Designing a minibinder against a Panagrolaimus DB domain protein

The target is a Panagrolaimus protein containing a DB domain, a domain of unknown function.

Target sequence: MNSKDQQPESSPPPNSTIIKIGTNKPNEYYTDEDFVDAMNYASNKFQVCCNRTYVSEVCLNSVCRYGLDVDYMRSALVTKCDMENILQFEGFILCSKQNMDNYNCCRSFGISHECCFEYMSKHVRNEPIRNPDKFFSQCLDVLKAISYCPILHF

Starting binder: MTKLEVERKWFLILKGTNQVDQRLYSAKVYGPSEGFNKDEEIENLKELLEEAKKLQKDAKGVEGADELRERIKSLIKYIKKLLKEAE

The two are predicted to dock like this:
């Protein structure tokens, strides 16, 4: 009679969670577990995206997750990823954004307009993403935004 | 309060602030939609600011949360900037 569906669906977060963010009152029912679940859900989508790009398996397992410590991300990007490879860099940045606009959230971290526009906005895909040297020399603080801003959309 | 609790609360305040920011921006660029109320959004920002200030106070004793405390400080500046622009 009862059959268990073991196949997870690529679906939005469960609607059983009552979250009213941006209202006058915080959601009293949003727990630490709900936060961790949202982080893991979003991170799974990030990792799936990276797996469909030129990001190597060693790299994607290390950096294609949200909520990572920025110092860890910086180190892993250098030691486990080949970010001089423009295709790997592009894959990482595009997948982190989840095809969404993260500019305003990026700016909320105190990150410059230029860095947020180039690496966190939905707008310009080709030119800012093809310059990893600029990212690592001038815009590394964007990693703070990468860790958290795309989760806002889930 | 644990570091995880501080991080979760910071995230919720950030998300709420960003949603207000998007609604204010949309009203400015595309004109107010049915049901848009700027005074309500200003009140929402004031409440988010008070929540962020409370979180800042509560986070002072939390071990290993120096970077998170900096994020809360940046969040407070962000909310104040939106209030200044909206008022």

All structures and binding outcomes here are computed predictions, and none has been measured.

Mutant 1. With V20I and E47D, the binder ranks worse than the reference, meaning the best design so far, here the starting one. Position 20, in the first helix, makes no lasting target contact as valine or isoleucine. In the second helix, Glu47 grazes the target's Asn24, while the shorter aspartate does not. So small a loss explains little.

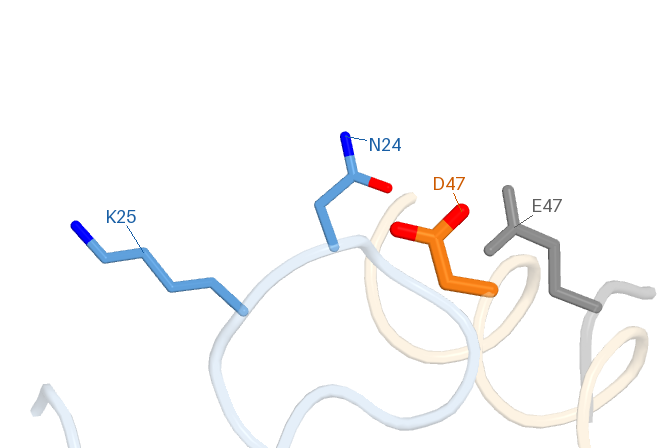
E47D near the target's Asn24 and Lys25, with the old side chain gray, the new one orange and target residues blue. Dashes in these pictures mark polar contacts in a single prediction; only those that persist from model to model count as bonds in the text.

Mutant 2. The pair Q19E and V20T ranks better and becomes the reference. Gln19 rests against the target's Ile21, whereas glutamate only brushes Ile21, Gly22 and Asn24, and Thr20 stays out of contact. Elsewhere, the binder's Leu14 gains packing on the target's Cys105, and its Tyr78 on Arg107. Better seating may be the benefit, though neither swap can be credited alone.

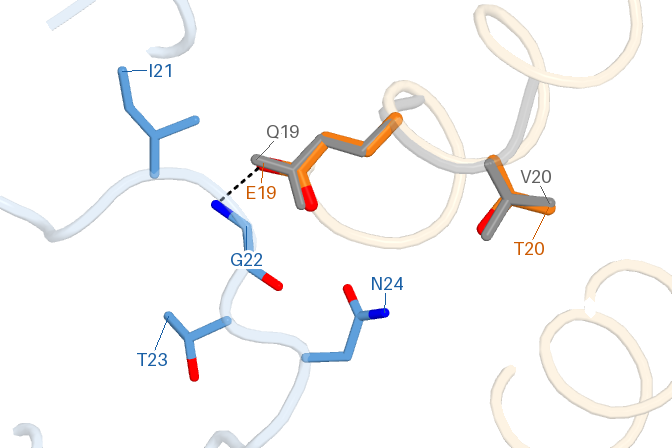
Q19E and V20T with the target's Ile21, Gly22, Thr23 and Asn24.

Mutant 3. N18H leaves the ranking about the same and is not kept. The binder's Asn18 hydrogen-bonds to the backbone of the target's Cys105 and touches both Cys105 and Leu152. Histidine retains only the Leu152 contact, which suggests that this hydrogen bond adds little.

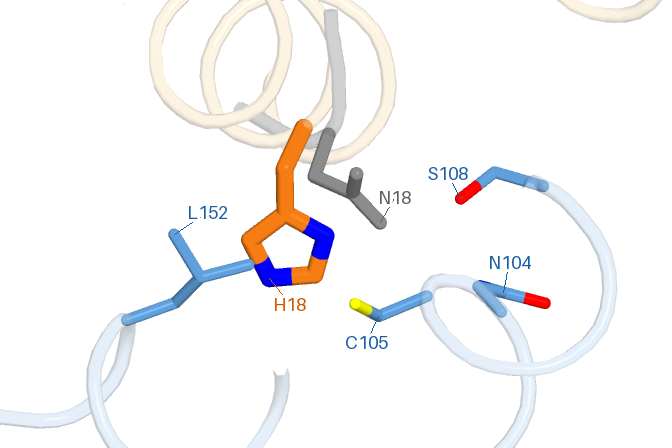
N18H beside the target's Asn104, Cys105, Ser108 and Leu152.

Mutant 4. Combining R8K and E19D ranks worse. Lysine reproduces the contacts of the binder's Arg8: a salt bridge to the target's Asp32, a hydrogen bond to the Tyr30 backbone, and packing on Tyr30, Thr31, Asp32 and Phe35. Asp19 exchanges its light contacts for a glancing one with the target's Thr17, and the binder's Tyr78 leaves Arg107. Arginine's broader charged group may hold this site better, but the shorter acid could equally be responsible.

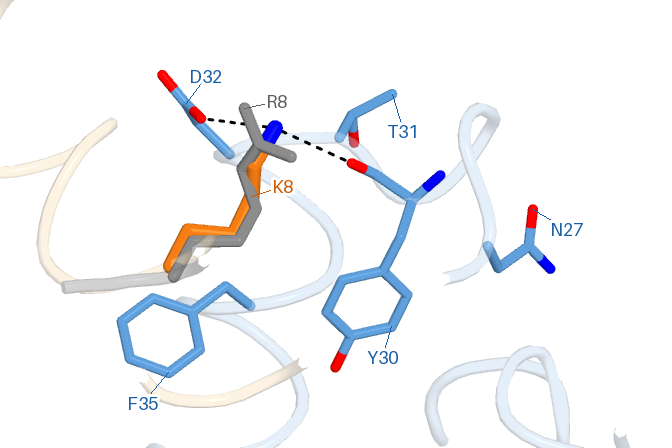
R8K among the target's Asn27, Tyr30, Thr31, Asp32 and Phe35.

Mutant 5. R8M together with L12F ranks far worse. Uncharged Met8 still touches the target's Asp32 but forms neither the salt bridge nor the backbone hydrogen bond. Leu12 lies against the target's Pro26 and Tyr30, while the bulkier phenylalanine finds no stable partner. The binder shifts, also losing the contacts of its Leu4 with Val36 and its Tyr78 with Arg107. Loss of the charged anchor is a plausible cause, possibly compounded by a poorly fitting ring.

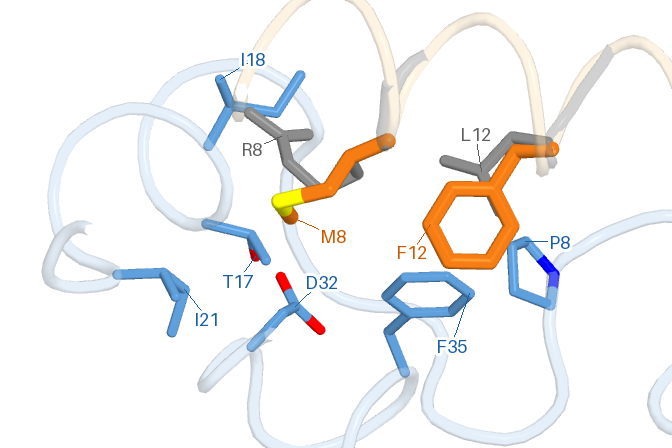
R8M and L12F, with the old binder laid onto the new pose, and the target's Pro8, Thr17, Ile18, Ile21, Asp32 and Phe35.

Mutant 6. On its own, D21Q ranks better, and it joins the reference. Asp21, in the binder's first helix, only just reaches the target's Asn104. Glutamine is one carbon longer, and it both lies against Asn104 and hydrogen-bonds to it. The added reach probably turns a marginal contact into a useful one.

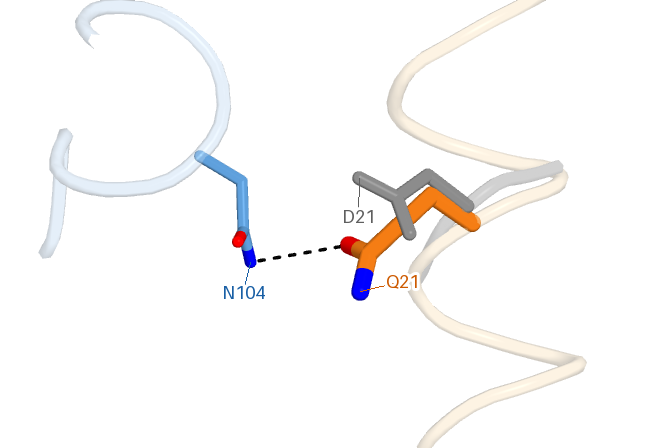
D21Q next to the target's Asn104.

Mutant 7. The binder ranks worse with L4P. Its Leu4, near the start of the first helix, covers the target's Asp32, Phe35 and Val36. Proline holds none of these, and the binder moves on the target. Proline offers less hydrophobic reach and lacks the backbone NH used in helical hydrogen bonds, so both packing and helix shape may suffer.

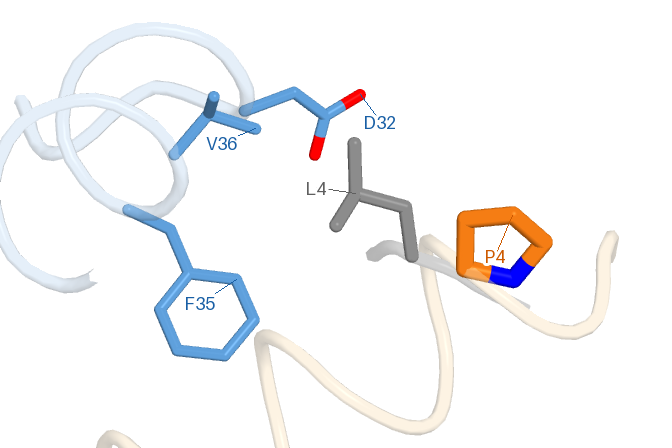
L4P with the target's Asp32, Phe35 and Val36.

Mutant 8. Q21E with R71H ranks better, and both swaps are carried forward. Glu21 stays against the target's Asn104 without the hydrogen bond. In the third helix, His71 keeps arginine's contact with the target's Phe109 but trades Tyr148 for Lys144. The binder's Lys3 gains a salt bridge to Asp69, and its Asn44 now touches Asn24 and hydrogen-bonds to that residue's backbone. Removing a positive charge near Lys144 may help, but the two swaps are not tested apart.

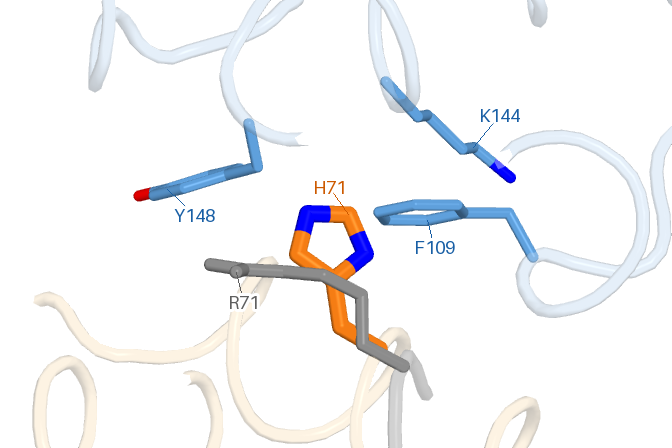
R71H beside the target's Phe109, Lys144 and Tyr148.

Mutant 9. The single swap L14Y ranks far worse. The binder's Leu14 nestles against the target's Cys105 and Phe109. Tyrosine leaves Phe109, touches Cys105 and Leu152, and hydrogen-bonds to Ser108 and the Cys105 backbone. However, the binder is displaced, with its Glu21 parting from Asn104 and its Asn44 from Asn24. The ring is probably too large here, and new hydrogen bonds do not make up for the disturbed fit.

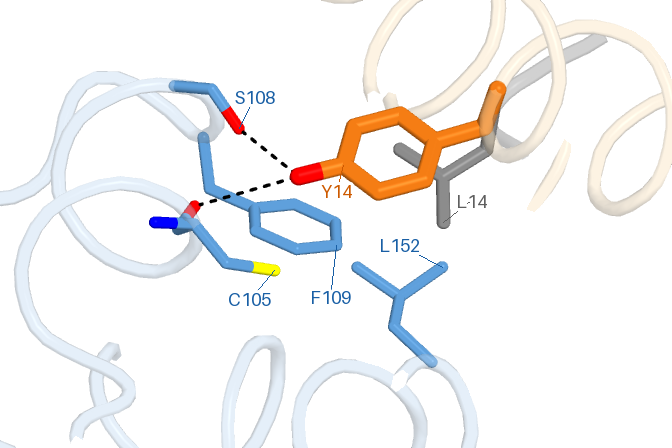
L14Y among the target's Cys105, Ser108, Phe109 and Leu152.

Mutant 10. E7Q plus E41D ranks about level with the reference, which stays. Like glutamate, Gln7 lies against the target's Phe35 and Tyr148 and hydrogen-bonds to the latter. It adds Met39 and a hydrogen bond to the Gly67 backbone. Position 41 moves its faint contact from the target's Asn24 to Thr17. The binder's Asn44 loses Asn24, while its Glu5 is no longer near the like charge of Asp32. Gains and losses may cancel.

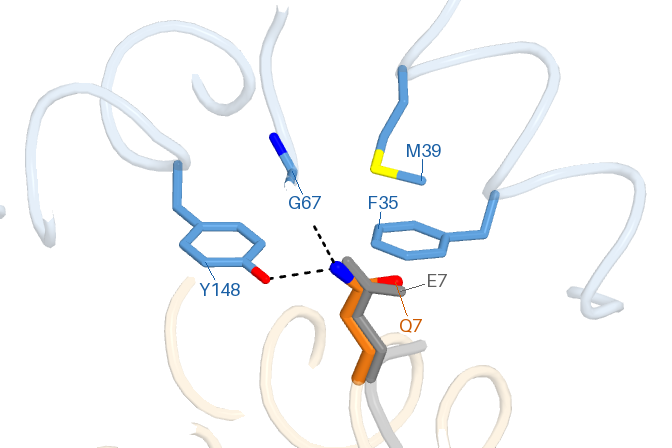
E7Q with the target's Phe35, Met39, Gly67 and Tyr148.

Mutant 11. Made together, R23K and L75K rank worse. The binder's Arg23 hydrogen-bonds to the target's Asn24, a link that lysine does not keep. In the third helix, Lys75 forms a hydrogen bond to the target's Ser108, which leucine only skims. The binder also loses Glu21's contact with Asn104 and Asn44's hydrogen bond to Asn24. These losses may outweigh the new bond, though the cost cannot be assigned to either swap.

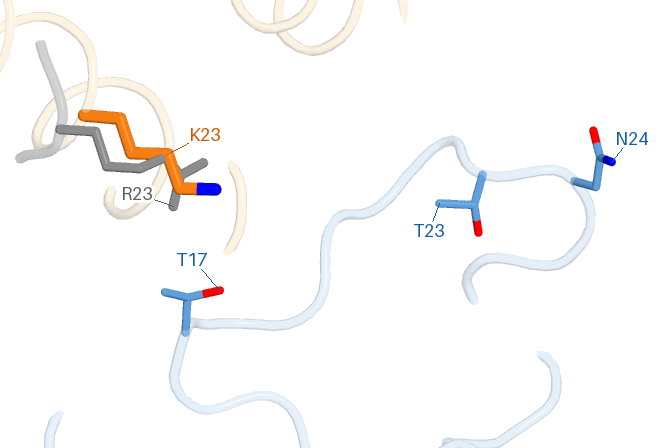
R23K near the target's Thr17, Thr23 and Asn24.

Mutant 12. F11H and E21R produce a binder that ranks far worse. Its Phe11 sits in a hydrophobic patch formed by the target's Phe35, Ile151 and Leu152. Neither the smaller, more polar His11 nor Arg21, which replaces the contact with Asn104, holds on to the target. The binder changes position, and its Arg8 stops packing on Asp32. Giving up the hydrophobic patch is a likely cause, although the charge reversal may contribute.

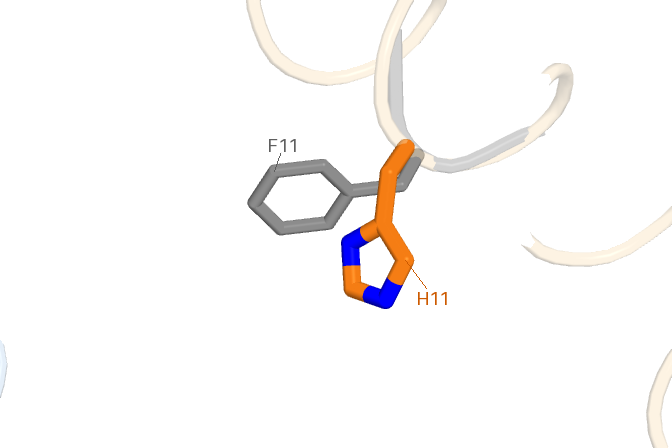
F11H, with the old binder laid onto the new pose and no target residue close enough to draw.

Mutant 13. E7Q alone makes no real difference to the ranking and is left out. Gln7 again preserves the contacts with the target's Phe35 and Tyr148 and adds a hydrogen bond to the Gly67 backbone, while the binder's Asn44 lets go of Asn24. Position 7 therefore seems not to need a charge, as the amide can make the same hydrogen bond to Tyr148.

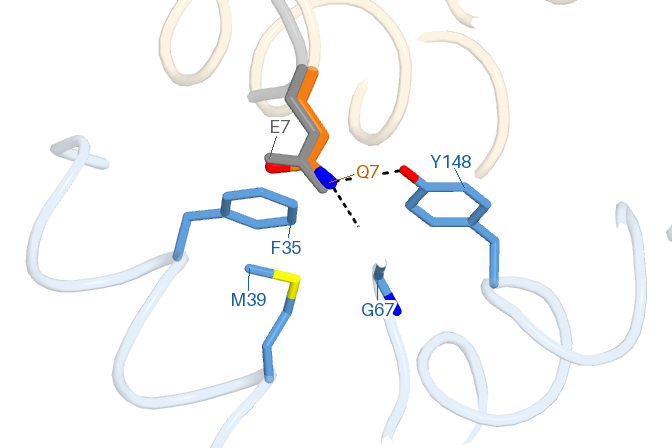
E7Q as a single swap, with the target's Phe35, Met39, Gly67 and Tyr148.

Mutant 14. Pairing F11N with E70Y ranks worse. Small, polar Asn11 still reaches the target's Phe35 but abandons Ile151 and Leu152. Tyr70 makes slight contact with the target's Lys144, where glutamate makes none. The binder's Asn44 also separates from Asn24, and its Glu67 from Asp69. As in mutant 12, the result fits a need for hydrophobic bulk at position 11, with a second swap again clouding the comparison.

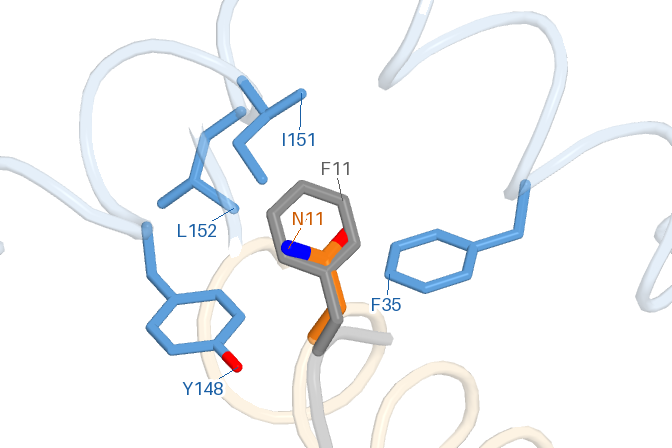
F11N facing the target's Phe35, Tyr148, Ile151 and Leu152.

Mutant 15. With L12I and E51K the ranking is essentially unchanged, so neither is adopted. Ile12 keeps leucine's contact with the target's Tyr30 and adds Asn27. In the second helix, Lys51 gives up glutamate's contact with the target's Pro26, and the binder's Asn44 loses Asn24. A similarly sized aliphatic residue appears acceptable at position 12, and these second-helix contacts look dispensable.

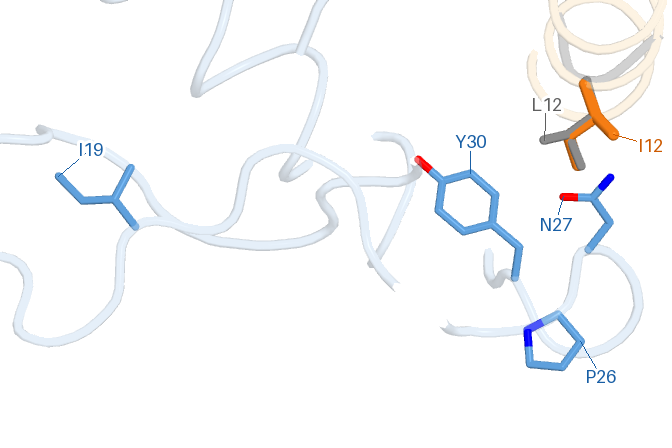
L12I with the target's Ile19, Pro26, Asn27 and Tyr30.

Mutant 16. L75F ranks worse. The binder's Leu75 hardly meets the target's Ser108, whereas phenylalanine presses on both Ser108 and Phe109. Alongside this, the binder's Ser74 loses its hydrogen bond to the Phe109 backbone, its Lys81 comes near the positive Arg107, and its Asn44 loses the bond to Asn24. The ring may nudge the third helix into a poorer position, costing more than the extra packing returns.

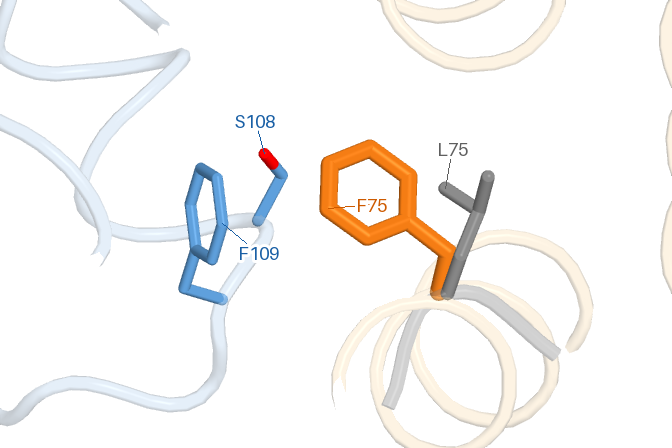
L75F against the target's Ser108 and Phe109.

Mutant 17. The combination of E5N and F11E ranks far worse. In the reference, Glu5 sits near the target's similarly charged Asp32, and Phe11 covers Phe35, Ile151 and Leu152. The mutant has no reliably predicted placement, so its contacts cannot be read. Removing a repulsion at position 5 would seem harmless, which points to the charge aimed at the hydrophobic patch as the likelier cause.

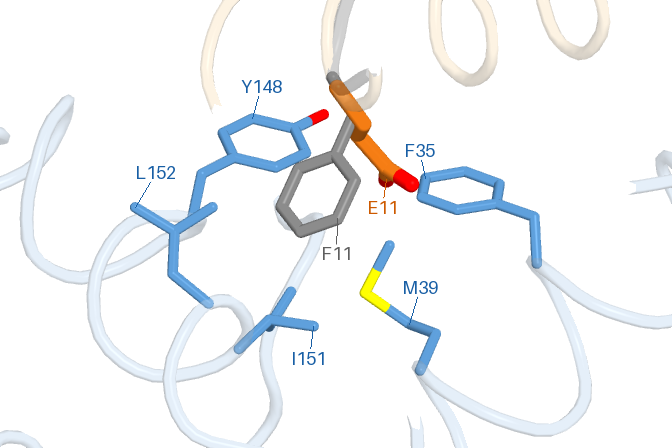
F11E, with the mutant laid onto the earlier design's pose, and the target's Phe35, Met39, Tyr148, Ile151 and Leu152.

Mutant 18. E21A with Y78L ranks worse. Alanine no longer reaches the target's Asn104, and Leu78 keeps Ser108 but loses tyrosine's contact with Arg107. The binder's Leu14 also comes off Cys105, its Asn18 off Leu152, and its Asn44 loses the bond to Asn24. Shrinking both side chains probably loosens this side of the interface, in unknown shares.

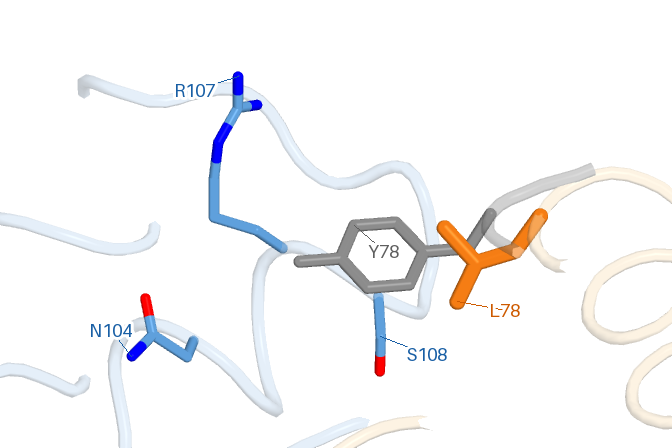
Y78L with the target's Asn104, Arg107 and Ser108.

The best design overall is mutant 8, which differs from the start by Q19E, V20T, D21E and R71H. It ranks far better than the starting binder, and its interface is predicted with confidence.

Final binder: MTKLEVERKWFLILKGTNETEQRLYSAKVYGPSEGFNKDEEIENLKELLEEAKKLQKDAKGVEGADELREHIKSLIKYIKKLLKEAE

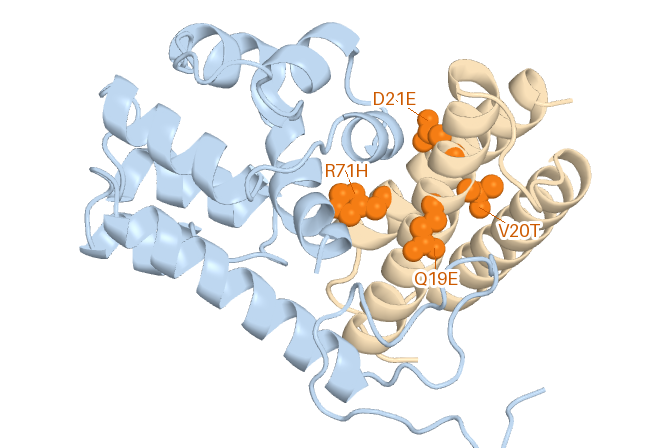
The whole final complex, with the target pale blue, the binder pale orange and side chains that differ from the start as orange spheres.

The predictions favor a binder whose first helix carries the interface with closely fitted hydrophobic side chains. Leu4 covers the target's Phe35 and Val36, Trp10 meets Phe109 and Tyr148, Phe11 fills the patch of Phe35, Ile151 and Leu152, and Leu14 fits against Cys105 and Phe109. Around these, the models favor arginine at binder position 8 to pair with the target's Asp32, and glutamate or glutamine at 21, long enough to reach Asn104. Position 7 accepts either of those two, and position 12 leucine or isoleucine. The third helix adds support, with His71 and Ser74 on the target's Phe109 and Tyr78 on Arg107 and Ser108. Trp10 and Ser74 are never varied, and the preferences at 8, 11, 12, 71 and 78 rest on paired swaps.

The predictions argue against proline at binder position 4, a polar or charged residue at 11, loss of the positive charge at 8, and aromatic rings at 14 or 75. They favor keeping the binder well seated over adding hydrogen bonds or bulk that disturb it.